Questions and answers on an antibody Fv against an HxlR-family regulator

The target is a DNA-binding transcriptional regulator of the HxlR family from Actinomycetes; the chain shown may be one domain of it.

Target: MGATDHLLCPAAKAMELFDERWTLLVVRELVLGSKRFNELRRQLPEVSPSVLSKRLHRLAITGIVRKSMVDGDVHYVLTEAGRDLRPVVEALGAWGARWLESTDDASARS

Starting Fv, VH then VL: VH: EVQLQQSGAELVRPGALVKLSCKASGFTSTRFRIHWVKQRPEQGLELIGWIGISSGRTIYDPKFQDKASITADTSSNTAYLQLSSLTSEDTAVYYCARNIGYSASYWGQGTTLTVSS VL: DIKMTQSPSSMSASLGESVTITCKASRDTFGGVSWYQQKPWKSPKTLIYYGYILMDGVPSRFSGSGSGQDYSLTISSLESDDTATYYCLQSEGGLGTFGSGTKLELK

Modelled complex:
Amino acid sequence: MGATDHLLCPAAKAMELFDERWTLLVVRELVLGSKRFNELRRQLPEVSPSVLSKRLHRLAITGIVRKSMVDGDVHYVLTEAGRDLRPVVEALGAWGARWLESTDDASARS
Amino acid sequence: EVQLQQSGAELVRPGALVKLSCKASGFTSTRFRIHWVKQRPEQGLELIGWIGISSGRTIYDPKFQDKASITADTSSNTAYLQLSSLTSEDTAVYYCARNIGYSASYWGQGTTLTVSS
Amino acid sequence: DIKMTQSPSSMSASLGESVTITCKASRDTFGGVSWYQQKPWKSPKTLIYYGYILMDGVPSRFSGSGSGQDYSLTISSLESDDTATYYCLQSEGGLGTFGSGTKLELK
């Protein structure tokens, strides 16, 4: 297969969405339920507010996340397409748990 | 081979202070957590807290925050559990374990602490 | 934070049978249940981590499954050496929470 054929495959298309840092971790947080922006910030403290906002915007325009109004507040919710990412995120975690050294809370990143 | 070696049994009086140790060997990295787990006679497992060996970061169960102090010596890959103001409720076996939860994990042999008047 | 309800608290089973031990989380959780075996007077031994991954040396007759709130450990083809207490642990949220344990006795 040539390089052009590789770019047309479904995995390559999916990687265009997840090529940006933090995108899958935002999805991971939303798998556990809808969240307000500040709830996501507390779960992802290493992510700046502007980066988090950009990731949520990208996920929204690609149909993975939608906004929902609950009691006057914006909540971010996974769509059906977004919920289908749960097995993908679980598989990534399983691979990481099995093959990568456990470096939980490494000294370099608090 | 991965091993966690814990300090020997302790018999102490109420009100005393004790420091238990857990030395990890056979690892290629110092970037792991040591968890401390309490088990009273014929009871279940209670997670006290953990320490990142390299970072020194700790997390405690709130009910142990005034009882336990977890420290580490990174150069010797040793974690310590200090228990203060001992009472009969502290009579238990104390285990250390590496990385319990999301990853492959290993357990020490346990240290029996008896608090007797 | 997250409470783990483990059931049953005890059970008896015959050699060669299969048994299932369950843990239910008080809210939806993400992939973090692990399972431990403890024999009398011995330290716990890790059987399974991240829901279903076996520790090296653990026989494949042990299996973990589940997601969300409901997780289970299945032990097939029970052997006398399986007499032990089994614990689950959920690690979502940092510290972790053990289930109360299940005593398994072979008859």

Residues are numbered sequentially along each chain shown, not by an antibody scheme. Every structure and every outcome here is computed: a prediction, not an assay, decides how each design fares, and whether any of them really binds is unknown.

Where does the antibody sit? The modelled site joins two target helices, one carrying R28, V31 and L32 and the other running from R86 to R98, to the loop from E101 to S110. In the starting design VL covers the helices. Its D28 forms a salt bridge with target R86, its F30 lies over both helices, its Y49, Y50, Y52 and I53 rest along the alanine-rich stretch around A94 and A97, and its E92 pairs with target R28. VH faces the loop, with T28 hydrogen-bonded to target E101, R31 against T103 and S55 against S107. Each design below edits the baseline, the best design so far, and replaces it only if it is predicted to be better.

1. Q: What happens with VH R33F and VL I53R together? VH R33 only grazes target D104 and D105, while VL I53 packs against target A94 and R98.
A: This design is less likely to bind, by the model, and the starting design remains the baseline. Neither new side chain is placed with confidence. One plausible reason is charge: F33 gives up a positive group near two aspartates, while R53 brings one towards target R98. The pair cannot be separated.

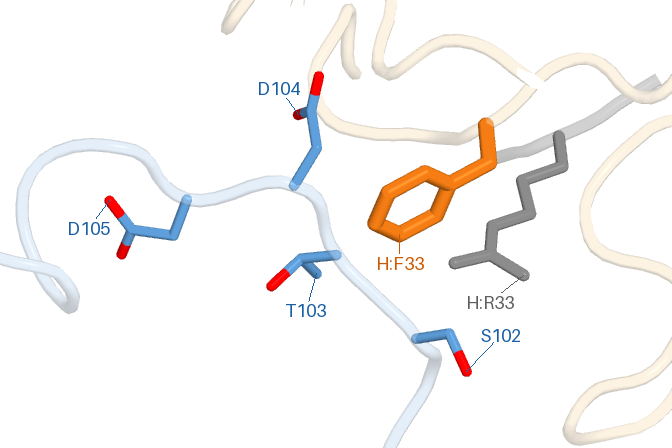
Close-up of VH R33F near target S102, T103, D104 and D105, with the old side chain in gray, the new one in orange and the target's residues in blue. The close-ups each come from a single predicted structure, whose polar contacts are dashed; the text goes by what most predictions agree on, which may be fewer bonds.

2. Q: What do VH S55H, VH I100K and VL F30L do as a set? VH S55 packs on target S107, VH I100 has no steady contact, and VL F30 spreads over R28, V31, L32, R86, V89 and E90.
A: A predicted gain, so all three edits enter the baseline. The antibody shifts in its modelled pose. VL L30 keeps R28, V31, L32 and R86 but not V89 or E90, VH K100 just reaches R98 and S102, and VH H55 finds no steady partner. VL D28 now also packs on L32, while VH R31 leaves T103 and VL Y50 loses a hydrogen bond to the backbone of E90. These contacts do not explain the gain, and no single edit can claim it.

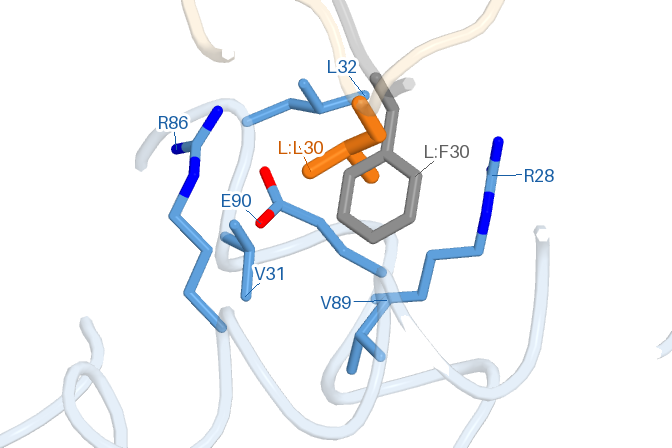
Close-up of VL F30L with target R28, V31, L32, R86, V89 and E90.

3. Q: How does the baseline take VH G26S with VH K100E? VH G26 has no steady contact, and VH K100 lightly touches target R98 and S102.
A: The design is inferior by the score, and the baseline stands. S26 still touches nothing steadily, E100 keeps only a slight contact with S102, and the pose moves. An acidic residue near target R98 might have looked attractive on charge alone, but no such pairing appears. The contacts leave the loss unexplained.

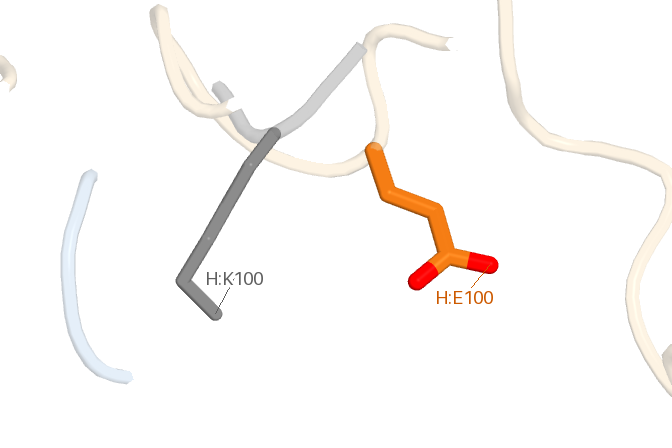
Close-up of VH K100E, with the old binder laid onto the new pose and no target residue close enough to be drawn.

4. Q: Can a leucine stand in for the tyrosine in VL Y49L? This framework residue packs on target A97 and R98.
A: It is expected to reduce affinity, so Y49 stays. L49 makes no steady contact with the target. Elsewhere VH H55 gains D104, VH K100 gains R98 and VL L30 gains E90, while VL Y50 loses G93. Since this edit stands alone, the loss belongs to it, probably because leucine is smaller than tyrosine and lacks its aromatic ring.

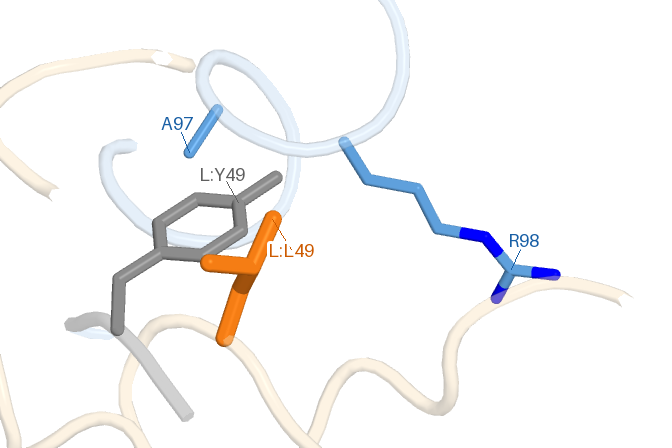
Close-up of VL Y49L with target A97 and R98.

5. Q: What follows from VH R98K and VL Y50H? VH R98 has no steady contact, while VL Y50 packs on target G93, A94 and A97.
A: The model sees no real difference, and the baseline is kept. VH K98 only brushes E101. VL H50 holds the same three residues and adds a hydrogen bond to the backbone of A94. Histidine, like tyrosine, is both aromatic and polar, which may be why the contact survives.

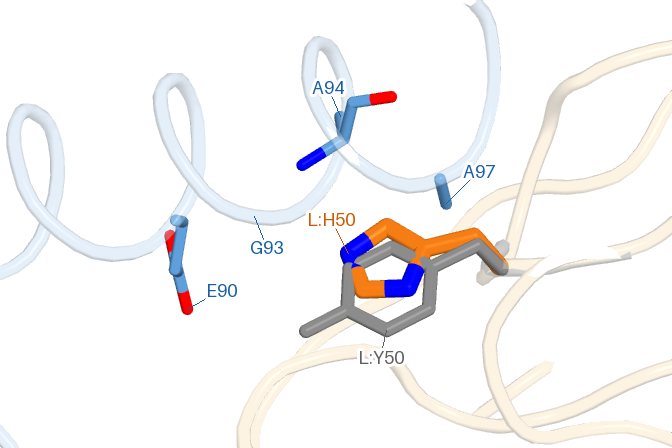
Close-up of VL Y50H with target E90, G93, A94 and A97.

6. Q: Does a larger polar side chain matter in VH S29H? The serine has no steady contact with the target.
A: Predicted affinity is essentially unchanged, and the edit is not carried forward. H29 packs on target E101 and hydrogen-bonds to it, yet the score does not move. Perhaps the contact adds little because VH T28 already bonds to that glutamate.

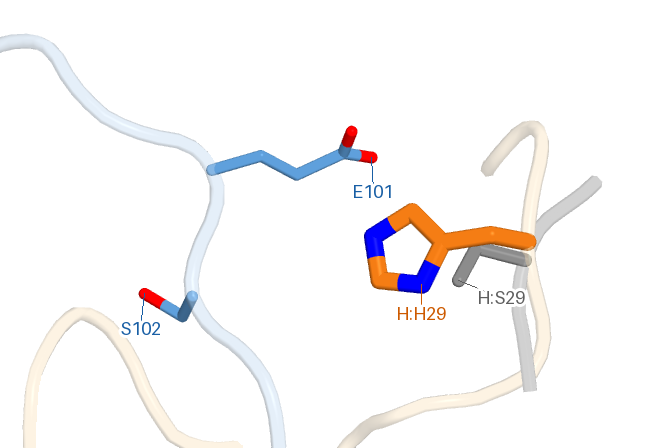
Close-up of VH S29H, with the old binder laid onto the new pose, near target E101 and S102.

7. Q: What does a side chain bring in VL G31L? The glycine makes no steady contact.
A: This design is more likely to bind, by the model, and L31 joins the baseline. The leucine packs on target E90, VL L30 now does so too, and VL E92 packs on L32. A backbone hydrogen bond from VL T29 to R86 disappears. The edit is alone, so the gain is its own, likely from added contact surface where glycine had no side chain.

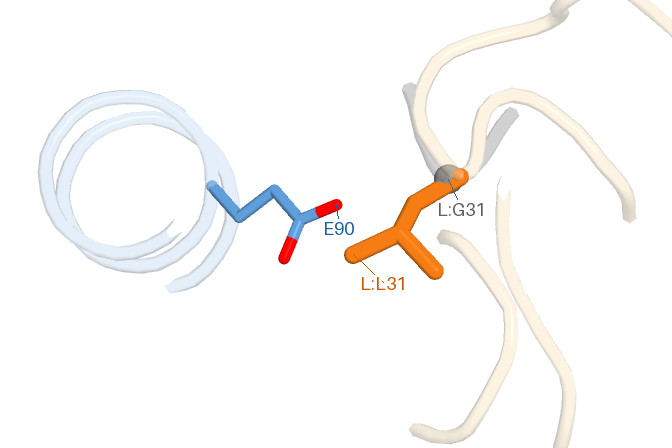
Close-up of VL G31L with target E90.

8. Q: What becomes of the loop contacts under VH S54D and VH G101Y? VH S54 hydrogen-bonds to target D104 through both backbone and side chain, and VH G101 makes a backbone hydrogen bond to S102.
A: A predicted loss, leaving the baseline as it was. D54 has no steady contact, Y101 packs on S102 without the former bond, and the pose shifts. VH I53 also loses its backbone hydrogen bond to D104. Repulsion between D54 and target D104, both negative, is a likely contributor, though the tyrosine may share the blame.

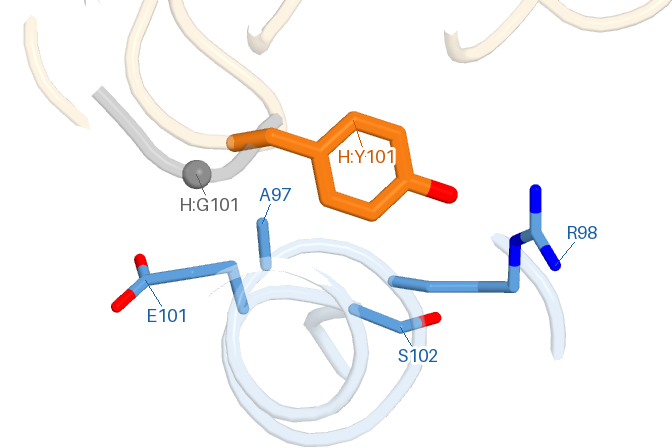
Close-up of VH G101Y with target A97, R98, E101 and S102.

9. Q: How do VH G52N and VL D28Y fare together? VH G52 lightly touches target D104, while VL D28 packs on L32 and holds a salt bridge with R86.
A: By the score this design is far inferior, and the baseline is retained. The model no longer places either residue with confidence. Tyrosine cannot replace the negative charge that faced target R86, which may account for part of the drop, but VH G52N was never tried alone.

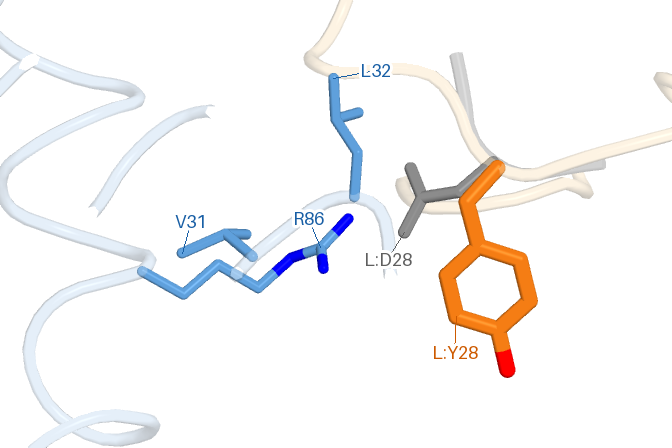
Close-up of VL D28Y with target V31, L32 and R86.

10. Q: What changes with VH Y102G and VL I53L? VH Y102 has no steady contact, and VL I53 packs on target A94.
A: The pair is expected to enhance affinity, and both edits become part of the baseline. G102 still touches nothing, and L53 keeps the same contact with A94. The visible difference lies elsewhere: the side chain of VH R33 now hydrogen-bonds to the backbone of D105. Why that should follow is not clear from the contacts, and the two edits share the credit.

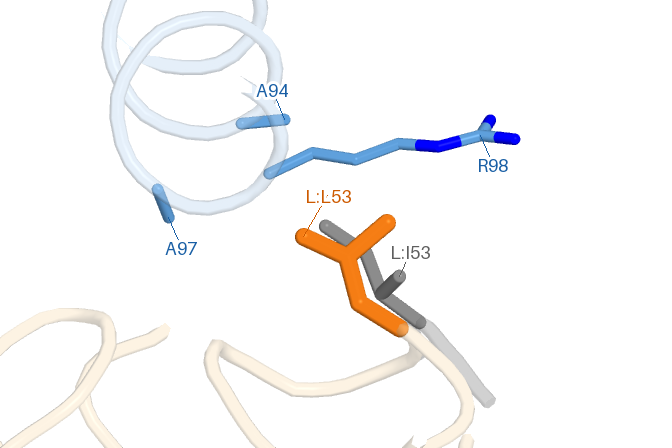
Close-up of VL I53L with target A94, A97 and R98.

11. Q: Is one added hydroxyl felt in VH F32Y? The phenylalanine lightly touches target S102, T103 and D104.
A: The score hardly registers it, and F32 remains. Y32 has no steady contact, and three others vanish: the VH R33 bond to D105, the VH I53 backbone bond to D104 and the packing of VH R57 on A106. That so many losses leave the prediction level is not explained by the contacts.

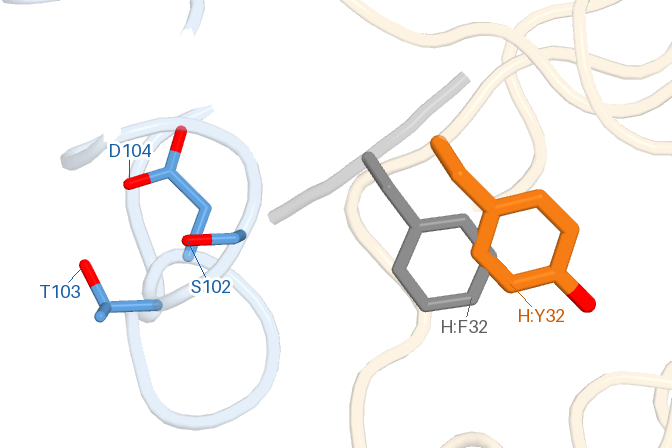
Close-up of VH F32Y with target S102, T103 and D104.

12. Q: What do VH R31N and VL L31I do to the two chains? VH R31 lightly touches target S102, T103 and D104, and VL L31 packs on E90.
A: Less likely to bind, says the model, so the baseline holds. VH N31 packs on D105, but VL I31 only skims R28, and the pose shifts. Backbone bonds from VH I53 and S54 to D104 are lost, as is the VH R33 bond to D105; VL T29 and Y50 each gain a hydrogen bond. Losing a positive charge beside an acidic loop may hurt, but VL L31I could matter as much.

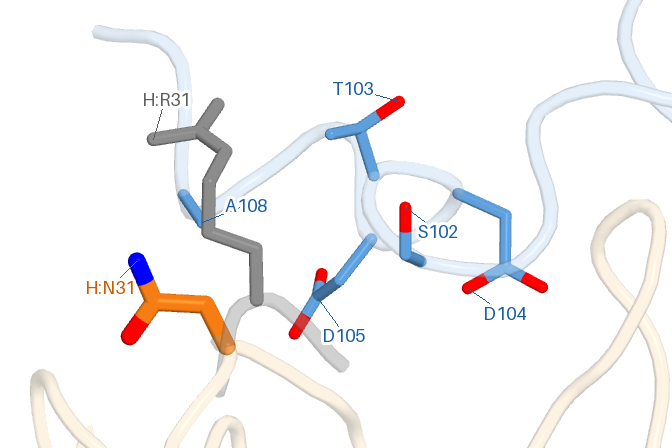
Close-up of VH R31N with target S102, T103, D104, D105 and A108.

13. Q: What do larger side chains do in VH N99Q and VL G93W? VH N99 lightly touches target S102 and T103, and VL G93 lightly touches A108 and R109.
A: Superior by the score, this design becomes the new baseline. VH Q99 packs on S102 and its side chain hydrogen-bonds to the backbone of T103. VL W93 packs on L32, R109 and S110. Both edits turn light touches into firmer contacts, probably through greater size, and the gain belongs to the pair.

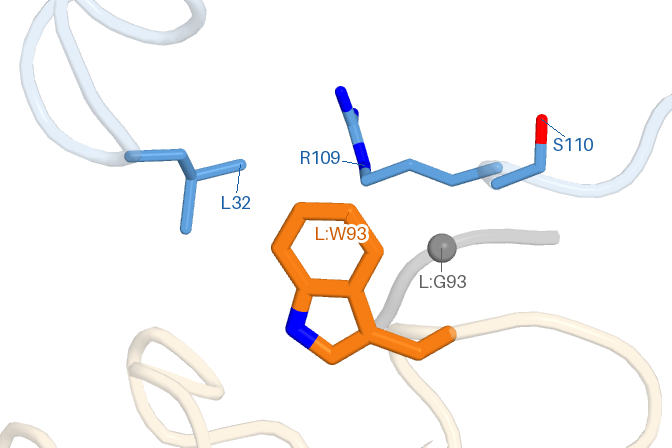
Close-up of VL G93W with target L32, R109 and S110.

14. Q: Can VH G101H replace a backbone contact? VH G101 makes a backbone hydrogen bond to target S102.
A: Predicted binding stays level, and the glycine is kept. H101 packs on A97 and its side chain hydrogen-bonds to the backbone there, while the bond to S102 goes and VH Q99 no longer packs on S102. New and lost contacts may roughly cancel.

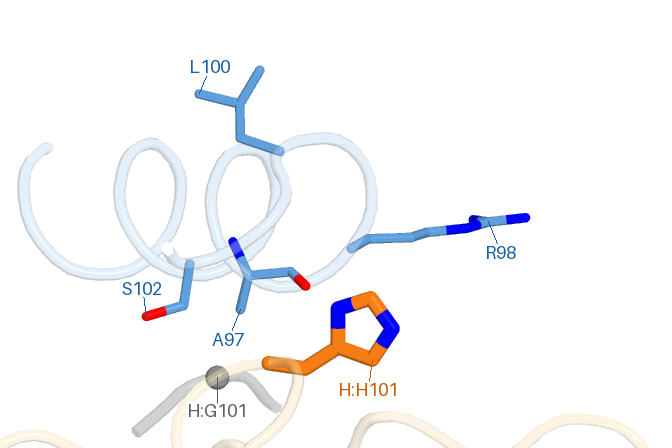
Close-up of VH G101H with target A97, R98, L100 and S102.

15. Q: What if polar groups are removed by VH R33L and VL Y50F? VH R33 packs on target D104 and hydrogen-bonds to the backbone of D105; VL Y50 packs on G93, A94 and A97.
A: A large predicted loss, and the baseline is unchanged. Neither replacement has a confident position in the model. Leucine has neither the charge nor the hydrogen-bonding ability of arginine, a likely part of the reason, but VL Y50F is not cleared.

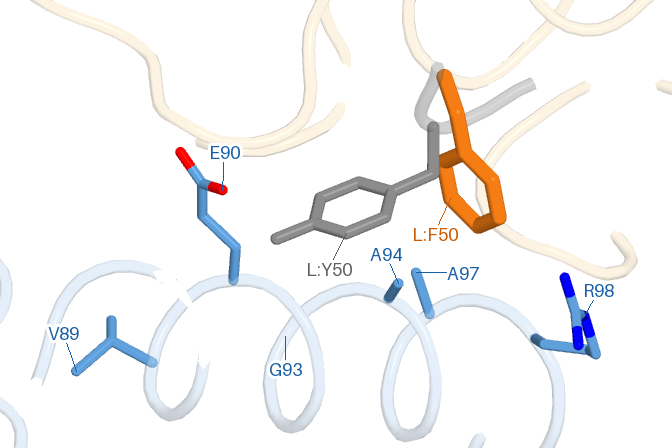
Close-up of VL Y50F with target V89, E90, G93, A94, A97 and R98.

16. Q: How much rests on the arginine in VH R57A? It packs on target A106.
A: Little, by the model: the score is about the same, and R57 stays. A57 has no steady contact, while VL L53 gains packing on R98. The arginine faces a small, uncharged alanine here, so its charge may have little to work with.

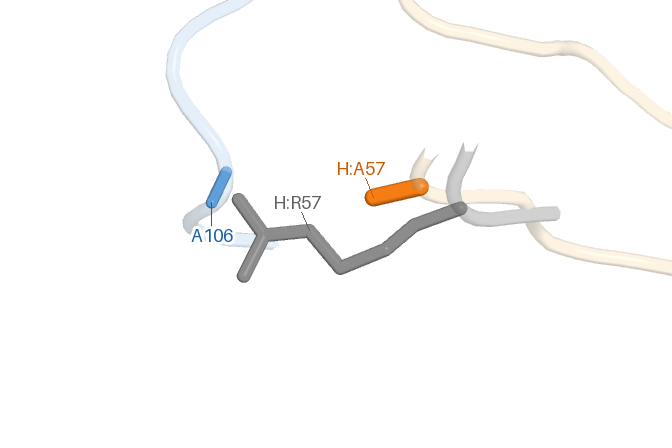
Close-up of VH R57A with target A106.

17. Q: What is the effect of VH F32Y with VL W93S? VH F32 lightly touches target D104, and VL W93 packs on L32, R109 and S110.
A: Affinity is expected to fall, and the baseline stays. VH Y32 only grazes S102 and D104, and VL S93 has no steady contact. VL E92 loses its salt bridge and packing with R109, and VH I59 leaves A108. Since VH F32Y alone made no difference on an earlier baseline, the loss of the large tryptophan is the likelier cause.

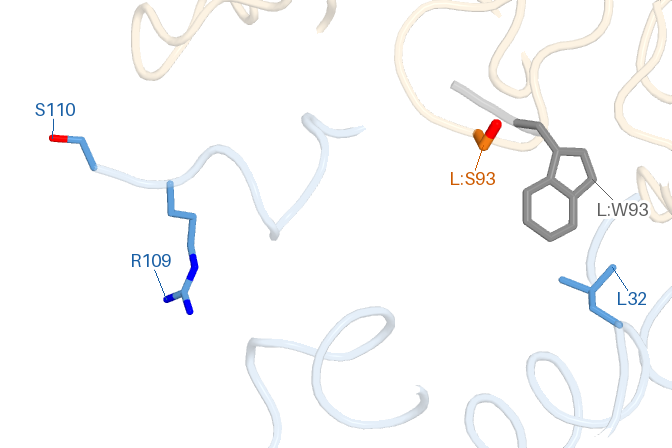
Close-up of VL W93S with target L32, R109 and S110.

The overall best is the design from question 13. It carries S55H, N99Q, I100K and Y102G in VH and F30L, G31L, I53L and G93W in VL, and is predicted to be far better than the start.

Final Fv, VH then VL: VH: EVQLQQSGAELVRPGALVKLSCKASGFTSTRFRIHWVKQRPEQGLELIGWIGISHGRTIYDPKFQDKASITADTSSNTAYLQLSSLTSEDTAVYYCARQKGGSASYWGQGTTLTVSS VL: DIKMTQSPSSMSASLGESVTITCKASRDTLLGVSWYQQKPWKSPKTLIYYGYLLMDGVPSRFSGSGSGQDYSLTISSLESDDTATYYCLQSEWGLGTFGSGTKLELK

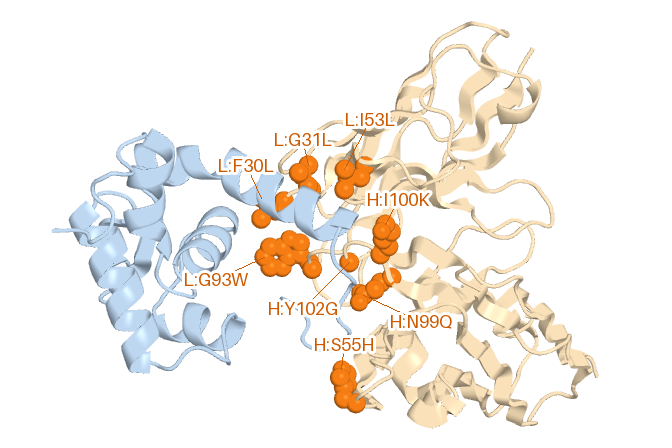
The whole final complex, with the target in pale blue, the binder in pale orange and the side chains that differ from the start as orange spheres.

What does this target want from a binder? The predictions favor a VL that fits the helices and a VH that suits the acidic loop.

On VL, position 49 wants tyrosine; leucine alone costs predicted affinity. Position 31 rewards leucine over glycine, and isoleucine appears only in a losing pair. Position 93 favors a large aromatic, supported by one gain and one loss, both in pairs. Position 50 tolerates histidine, whereas phenylalanine appears in a collapse, so a ring with a polar group looks safer. Position 53 suits a hydrophobic residue near target A94; arginine sits in a losing pair. At position 28, aspartate matches target R86, and E92 can pair with target R28 and R109.

On VH, arginine at 33 and 31 suits D104 and D105. Both replacements at 33 lose, though always with a partner edit, and the evidence at 31 is one pair. Q99 reaches the loop well, and S54 is best not made acidic beside D104. Positions 29, 32 and 57 look forgiving, as does 101 towards histidine.

The things to avoid, then, are shrinking the VL aromatics, placing negative charge against D104, and giving up arginine near the loop. A new contact is not enough by itself: several designs gain one with no predicted benefit.